The antibody covered a largely charged patch on an S1 motif domain-containing protein from Thermosediminibacteraceae. The patch took in a turn between two strands, part of another strand, a short helix and the loop that follows it.

Target sequence: MDELYSGLNRIRGRIIEVTERDVKIEFKGRMGMLRVPLRMLISDRHPSEGDEVELMMSYVTLINDGRS

Starting antibody Fv: VH: EVQLQQPGPVLVKPGASVRMSCKASGYTSGVASNNWVKQSHGKSLEWIGIILTQSGKTKYNQKFKGKATLTVDTSSSTAYMELNSLTSEDSAVYYCTRTIYDFKTKEWFAYWGQGTSVTVSS VL: DVVLTQTPLSLPVNIGDQASISCKSTKSLLDFAGDNVLDWYLQKPGQSPQLLIYLASNRASGVPDRFSGSGSGTDFTLKISRVEAEDLGVYYCFQTDDIKTFGSGTKLEIK

Predicted structure:
């Protein structure tokens, strides 16, 4: 599809909580939960509990804290 | 243009309870929460608690647990706070407030009621 | 509970002066997404509070550009570049994390 998104995986989730600042998303399988600020949600409307969302994710990189 | 309407001043006896409303009008879609704030005369603002309008879940400042109870009635766009076992220390102005993120403008808006003055006669 | 300490508690100024108000938090207000969850409010005499600054540095709609917010983590500042008569009142910082708290307030008043 788009070369910019090469290597990204689409991970499906559902909004289980909506606050004034963020949403809590429960992902399918064993992927867990993520709290996402409203400014980072791509939407034309205010979210509701039960809304389906997707997250684009690539590799998780281990970082070396304390090396400078 | 969202407006939050609160009732005018109330006078109550010690030991009684009072339930005050916060009616929202002028809604666009999607209101997530309602907050309540206390201000004693000449004093700073104190956050009482929040209710999430979709789930009804609440969180309270520890000072107000057992004192305040928050509810919502989504059919009438009205939030409520009940204060029980009133004492003179509960005499204050009580505000309701909502913070709304606009997905179109990407701006935050805060709306406040005009406050309800509660006087507990000693 | 997160405690917000404002300094000064009273700030006498002349019209046209620059004003600076500090808010210090006992806990970092930098959240998981990199936002500083601290707002500034002005309460003019006899009025409800009105939002000036959200997320430490963003001016609310209709707030003049003489107001600016800065800081991160535990230390935050509100500045007014040229005080006008309509700016008088009590300024509160307000942290919007899980359990929300207001600062003690700073009264901006004419000398």
């Amino acid at each position: 599809m788009d070369e910019l998104y090469s290597g990204l995986n689409r991970i499906r989730g559902r909004i289980i909580e909506v606050t004034e600042r963020d949403v809590k998303i429960e992902f399918k399988g064993r992927m867990g939960m993520l709290r996402v600020p409203l400014r980072m949600l791509i939407s034309d409307r205010h979210p509701s509990e039960g809304d389906e969302v997707e997250l684009m994710m690539s590799y998780v990189t281990l970082i070396n804290d304390g090396r400078s | 243009e969202v407006q939050l309407q609160q009732p005018g001043p109330v006078l109550v006896k010690p030991g009684a309870s009072v339930r005050m409303s916060c009616k929202a009008s002028g809604y666009t879609s999607g209101v997530a929460s309602n907050n309540w704030v206390k201000q004693s005369h000449g004093k700073s603002l104190e956050w009482i608690g929040i209710i999430l309008t979709q789930s009804g879940k609440t969180k309270y400042n520890q000072k107000f647990k057992g004192k305040a109870t928050l509810t919502v009635d989504t059919s009438s766009s009205t939030a409520y706070m009940e204060l029980n076992s009133l004492t003179s220390e509960d005499s204050a102005v009580y505000y309701c407030t909502r913070t709304i993120y606009d997905f179109k403008t990407k701006e935050w808006f805060a709306y406040w009621g005009q406050g309800t003055s509660v006087t507990v006669s000693s | 509970d997160v405690v917000l300490t404002q300094t000064p508690l009273s700030l006498p100024v002349n019209i046209g002066d620059q004003a600076s108000i500090s808010c210090k938090s006992t806990k970092s207000l930098l959240d998981f997404a990199g936002d500083n969850v601290l707002d500034w409010y002005l309460q003019k005499p006899g009025q409800s509070p009105q939002l000036l600054i959200y997320l430490a540095s963003n001016r609310a709609s209709g707030v003049p550009d003489r107001f600016s917010g800065s800081g991160s983590g535990t230390d935050f500042t509100l500045k007014i570049s040229r005080v006008e008569a309509e700016d008088l009142g009590v300024y509160y910082c307000f942290q919007t994390d899980d359990i929300k708290t207001f600062g003690s307030g700073t009264k901006l008043e004419i000398k």

All structures, and the direction of every shift in binding, were computational predictions that no experiment checked. Antibody residues are marked HC (heavy chain) or LC (light chain), and unmarked residues belong to the target. Numbering is sequential along each chain. Each step was made on and compared with the reference, the best design up to that point.

## Step 1: HC L52I + LC K100G

HC L52, in CDR-H2, rested against E17 and T19, while LC K100, in CDR-L3, formed a salt bridge with E20. Changing both was computed to be unfavorable, so the starting design remained the reference. The isoleucine only grazed the target and the glycine made no lasting contact. New contacts elsewhere, including a salt bridge from LC D39 to R21, apparently did not compensate, though the cost could not be assigned to either change.

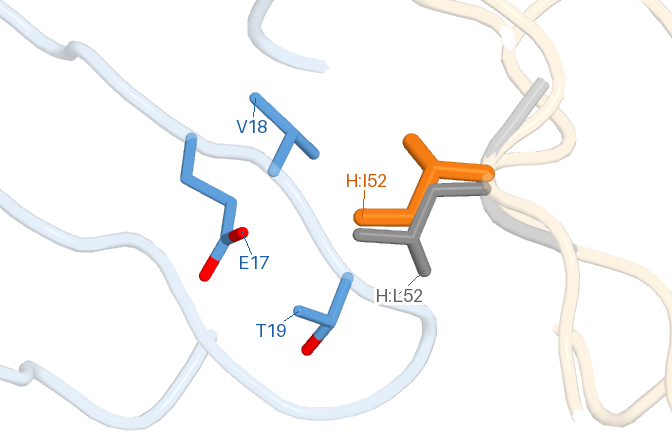
HC L52I is shown with the old side chain in gray, the new one in orange, and target residues E17, V18 and T19 in blue. Throughout, dashed lines are the polar contacts of just the one model drawn; the text counts only contacts that most of the models share.

## Step 2: HC Y101W

In CDR-H3, HC Y101 lay against L38 and R39 of the target helix. Tryptophan was computed to be about neutral and was not kept. It covered the same residues, suggesting that either aromatic ring could serve here.

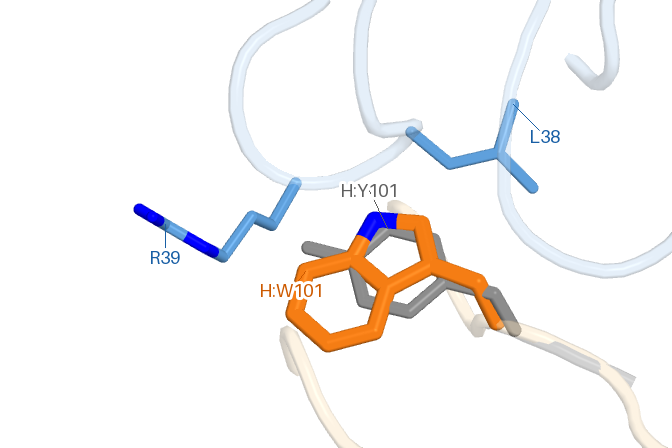
HC Y101W is shown with target residues L38 and R39.

## Step 3: HC F103Y

HC F103, also in CDR-H3, nestled among L38, L41, S43, R45, H46 and P47. Adding a hydroxyl to its ring was computed to be unfavorable, and phenylalanine stayed. Tyrosine retained those neighbors and gained a hydrogen bond to the L38 backbone. Burying a polar group means stripping away its water, which may have cost more than the bond returned.

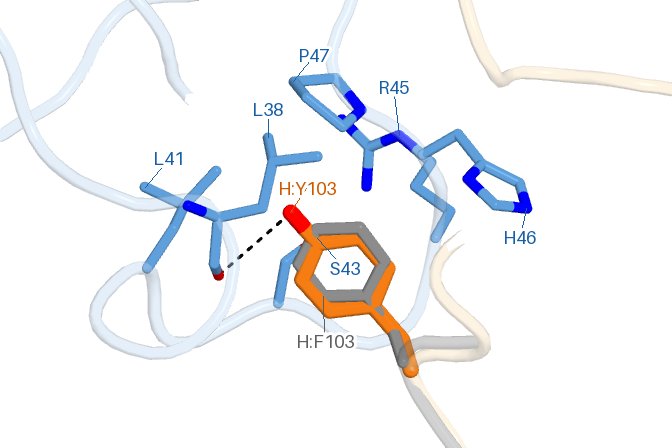
HC F103Y is shown among target residues L38, L41, S43, R45, H46 and P47.

## Step 4: HC Q54H + HC S55N

In CDR-H2, HC Q54 touched V18, S48 and E49 and hydrogen-bonded to the backbone of P47 and E49, while HC S55 just brushed E49. The pair was computed to be unfavorable and was dropped. Both new residues met the target only lightly, and the salt bridge from LC D31 to R21 also disappeared. Either change, or the wider rearrangement, could have been responsible.

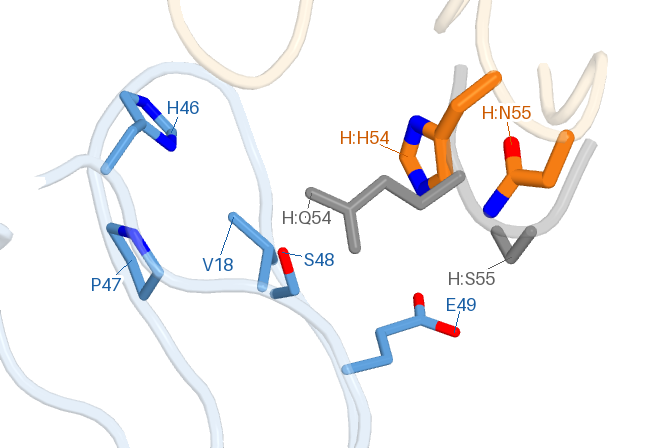
HC Q54H + HC S55N is shown with target residues V18, P47, S48 and E49.

## Step 5: HC F103D + LC L55V

HC F103 occupied its niche between the target's helix and loop, whereas LC L55, in CDR-L2, had no stable contact. This combination was computed to be strongly unfavorable, leaving the reference unchanged. The antibody could not be placed reliably on the target. Putting a small, charged group where a nonpolar ring had been was the likely cause, although the LC change was not tested separately.

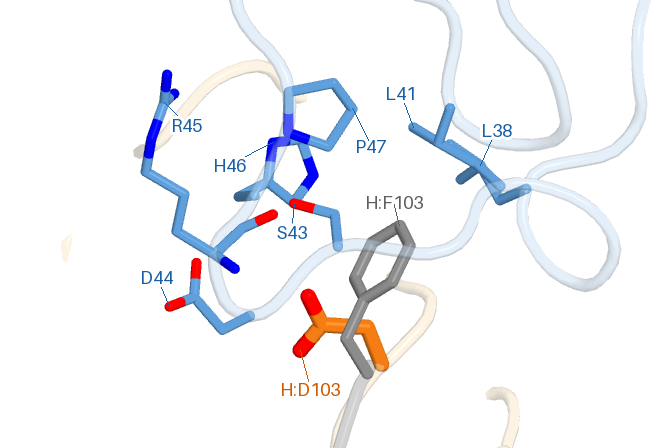
HC F103D is shown with target residues L38, L41 and S43 through P47.

## Step 6: HC L52I + HC Y101D

HC L52 contacted E17 and T19, and HC Y101 covered L38 and R39. Together the replacements were computed to be highly unfavorable and were discarded. No trustworthy binding pose emerged, so contacts could not explain the result. Loss of the aromatic surface against the helix was a plausible cause, but the isoleucine may have contributed.

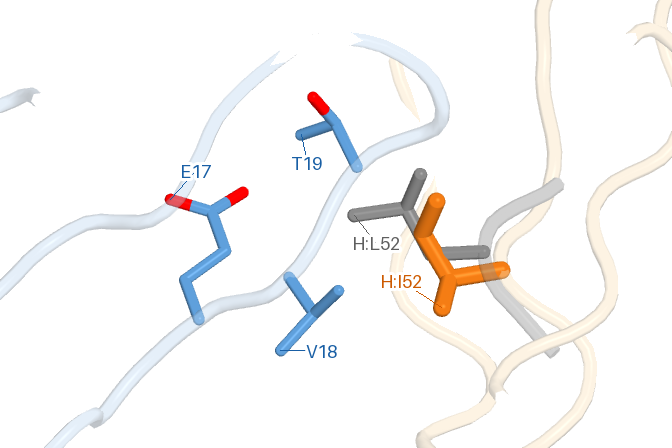
HC L52I is shown beside target residues E17, V18 and T19.

## Step 7: HC A32P + LC F32Y

HC A32, in CDR-H1, touched T19, and LC F32, in CDR-L1, leaned on R35 and P37. The two changes were computed to be favorable, and this design became the reference. Proline reached E20 and H46 as well as T19. Tyrosine kept the old ring's contacts, added V36 and hydrogen-bonded to D22, while LC V37 lost touch with R21. Proline may have stiffened its loop, and the new hydroxyl had a well-suited carboxylate partner, but neither change could be credited alone.

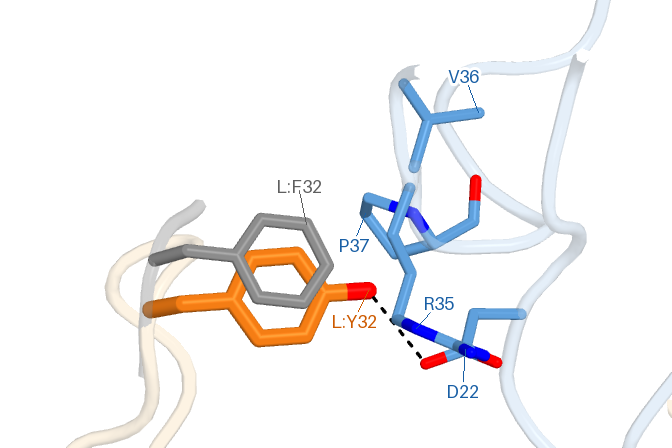
LC F32Y is shown with target residues D22, R35, V36 and P37.

## Step 8: HC F103Q

The HC F103 ring still sat among its neighbors from L38 to P47. Glutamine in its place was computed to be unfavorable and was not adopted. It hydrogen-bonded to the backbone of L38 and L41 but kept close packing only with R45. Polar bonds seemed a poor exchange for the ring's broad fit.

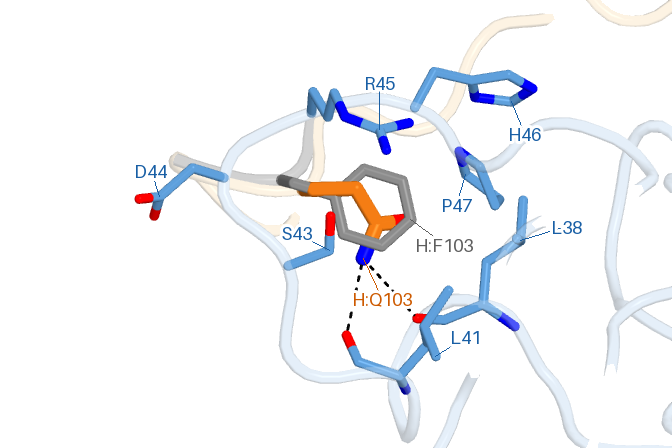
HC F103Q is shown with target residues L38, L41 and S43 through P47.

## Step 9: HC G30E

HC G30, in CDR-H1, made a backbone hydrogen bond to H46. Glutamate was computed to make little difference, so glycine remained. The bond gave way to a glancing contact with H46, suggesting that it had contributed little or that its loss was offset.

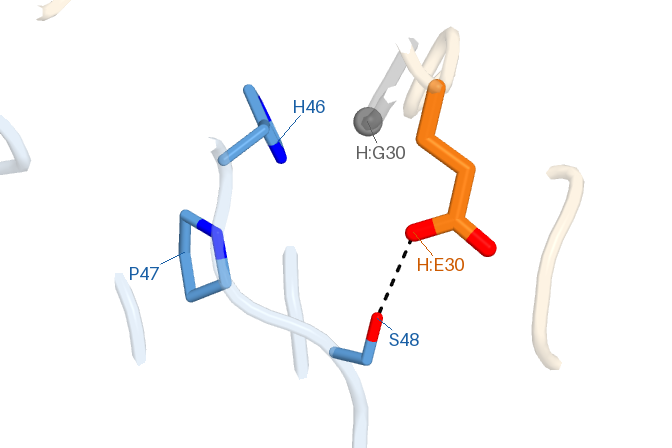
HC G30E is shown near target residues H46, P47 and S48.

## Step 10: HC F103I + LC T96V

HC F103 bridged the target's helix and loop, while LC T96, in CDR-L3, only skimmed R21. The result was computed to be unfavorable, and the reference held. Valine sat more closely against R21, but isoleucine retained only R45, and HC P32 drew away from T19 and E20. A branched aliphatic chain probably could not stand in for the flat ring, though the valine's share was unknown.

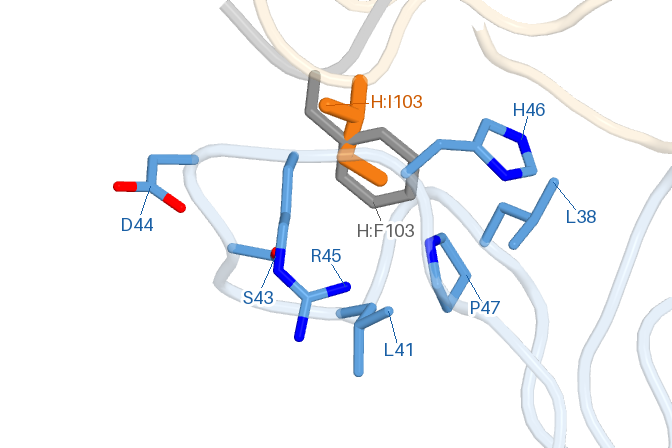
HC F103I is shown with target residues L38, L41 and S43 through P47.

## Step 11: LC T96N

LC T96 lay at the fringe of R21. Asparagine was computed to be roughly equivalent and was not carried forward. It made only faint contact with E20 and R21. Nearby, LC D97 gained a salt bridge to R21 and LC V37 touched it again, yet these extra contacts brought no predicted benefit.

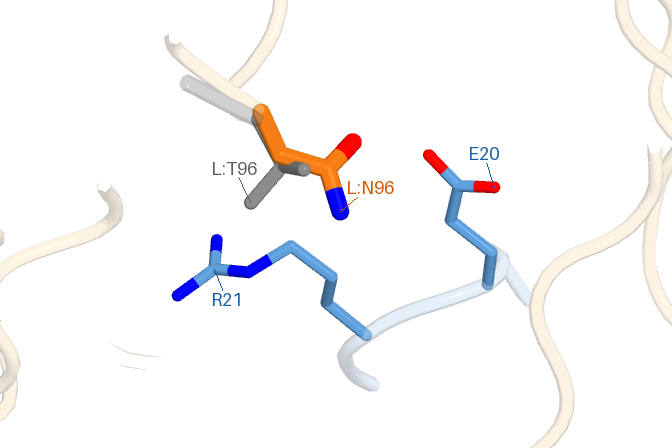
LC T96N is shown with target residues E20 and R21.

## Step 12: HC S33D + LC D35E

HC S33, in CDR-H1, hydrogen-bonded to E20, and LC D35, in CDR-L1, formed a salt bridge with R39. Computed to be unfavorable, the pair was set aside. Glutamate preserved the bridge, while aspartate met T19 and bonded to the E20 backbone, and HC P32 lost contact with both residues. A negative charge beside E20 may have been repelled, but that change was not isolated.

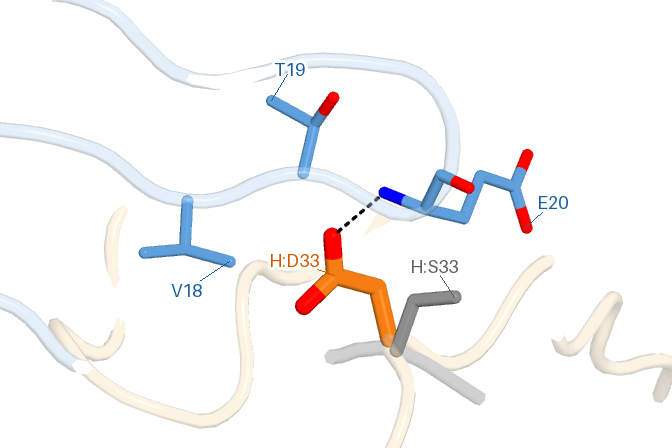
HC S33D is shown with target residues V18, T19 and E20.

## Step 13: HC T99I

HC T99, in CDR-H3, scarcely reached E20. Isoleucine was computed to be favorable and joined HC P32 and LC Y32 in a new reference. It settled against E20, which HC W108 no longer touched. The larger nonpolar side chain probably filled space better, since even a charged residue like glutamate offers a hydrocarbon stem for packing.

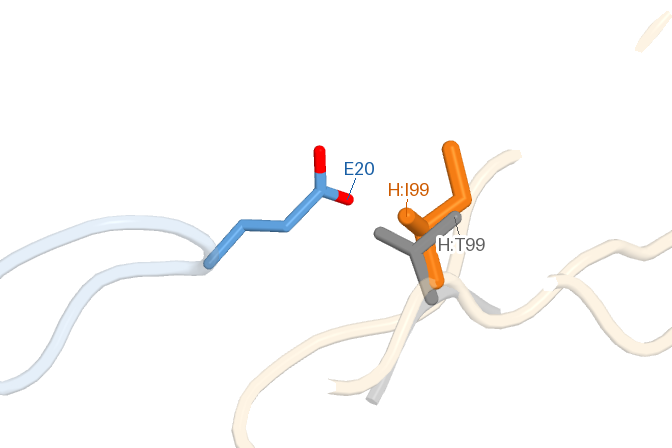
HC T99I is shown with target residue E20.

## Step 14: LC D31E + LC D35G

In this reference, LC D31 of CDR-L1 made only slight contact with R21, and LC D35 held its salt bridge to R39. The changes were computed to be unfavorable by a wide margin, and neither was kept. Glutamate bridged to both R21 and R39, but glycine hardly met R39, and LC Y32 lost its bond to D22 and its contact with R35. A longer acid and a flexible glycine may have reshaped the loop at the tyrosine's expense.

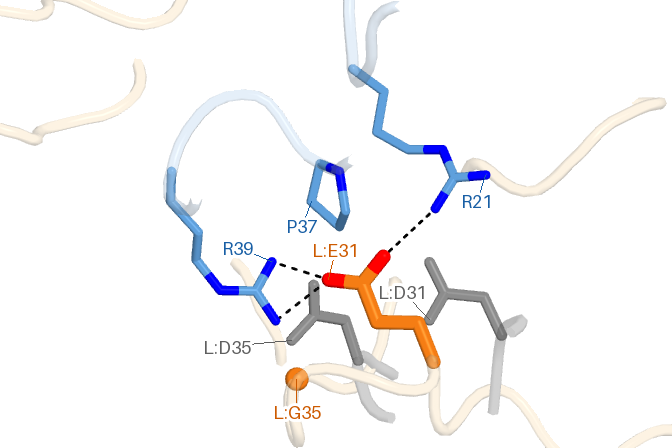
LC D31E + LC D35G is shown with target residues R21, P37 and R39.

## Step 15: HC Q54R

HC Q54 still contacted V18, S48 and E49 and bonded to the backbone of P47 and E49. Arginine was computed to be essentially neutral, so the reference stood. It made no persistent contact with the target, which suggested that the glutamine's network mattered less than its appearance implied.

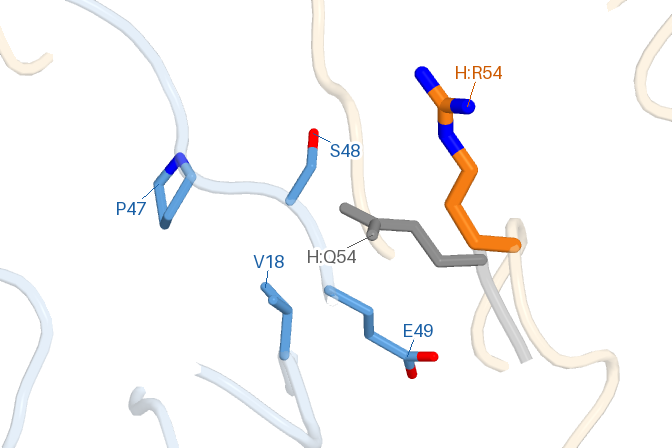
HC Q54R is shown with target residues V18, P47, S48 and E49.

## The resulting design

The best design carried HC A32P + HC T99I + LC F32Y. Relative to the start it was computed to be strongly favorable, with moderate confidence in the modelled interface.

Final antibody Fv: VH: EVQLQQPGPVLVKPGASVRMSCKASGYTSGVPSNNWVKQSHGKSLEWIGIILTQSGKTKYNQKFKGKATLTVDTSSSTAYMELNSLTSEDSAVYYCTRIIYDFKTKEWFAYWGQGTSVTVSS VL: DVVLTQTPLSLPVNIGDQASISCKSTKSLLDYAGDNVLDWYLQKPGQSPQLLIYLASNRASGVPDRFSGSGSGTDFTLKISRVEAEDLGVYYCFQTDDIKTFGSGTKLEIK

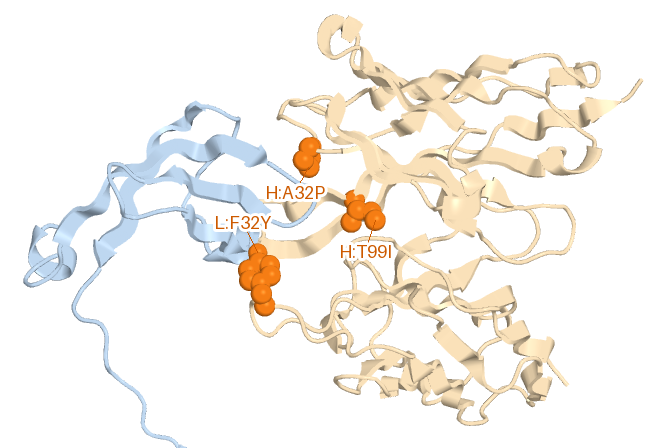
The final complex is shown with the target in pale blue, the antibody in pale orange, and the side chains changed by HC A32P + HC T99I + LC F32Y as orange spheres.

The predictions favored phenylalanine at HC 103, between the target's helix and loop, and an aromatic ring at HC 101 against L38 and R39. Around E20 they favored nonpolar packing from HC I99, alongside retained hydrogen bonds from HC S33 and HC N35 and the positive charge of LC K100. Proline at HC 32 and a tyrosine reaching D22 from LC 32 were favored as a pair. The best design also kept salt bridges from HC K57 to E17 and from LC D35 to R39, while HC 30, HC 54 and LC 96 each tolerated a substitution without gain.

The predictions argued against polar replacements at HC 103, even those that added hydrogen bonds. Less certainly, because the changes came in pairs, they disfavored isoleucine at HC 52 or HC 103, aspartate at HC 33 or HC 101, and glycine in place of LC D35 or LC K100. Overall, they favored closer packing around the target's charged turn, with its existing charge partners and the aromatic contacts left intact.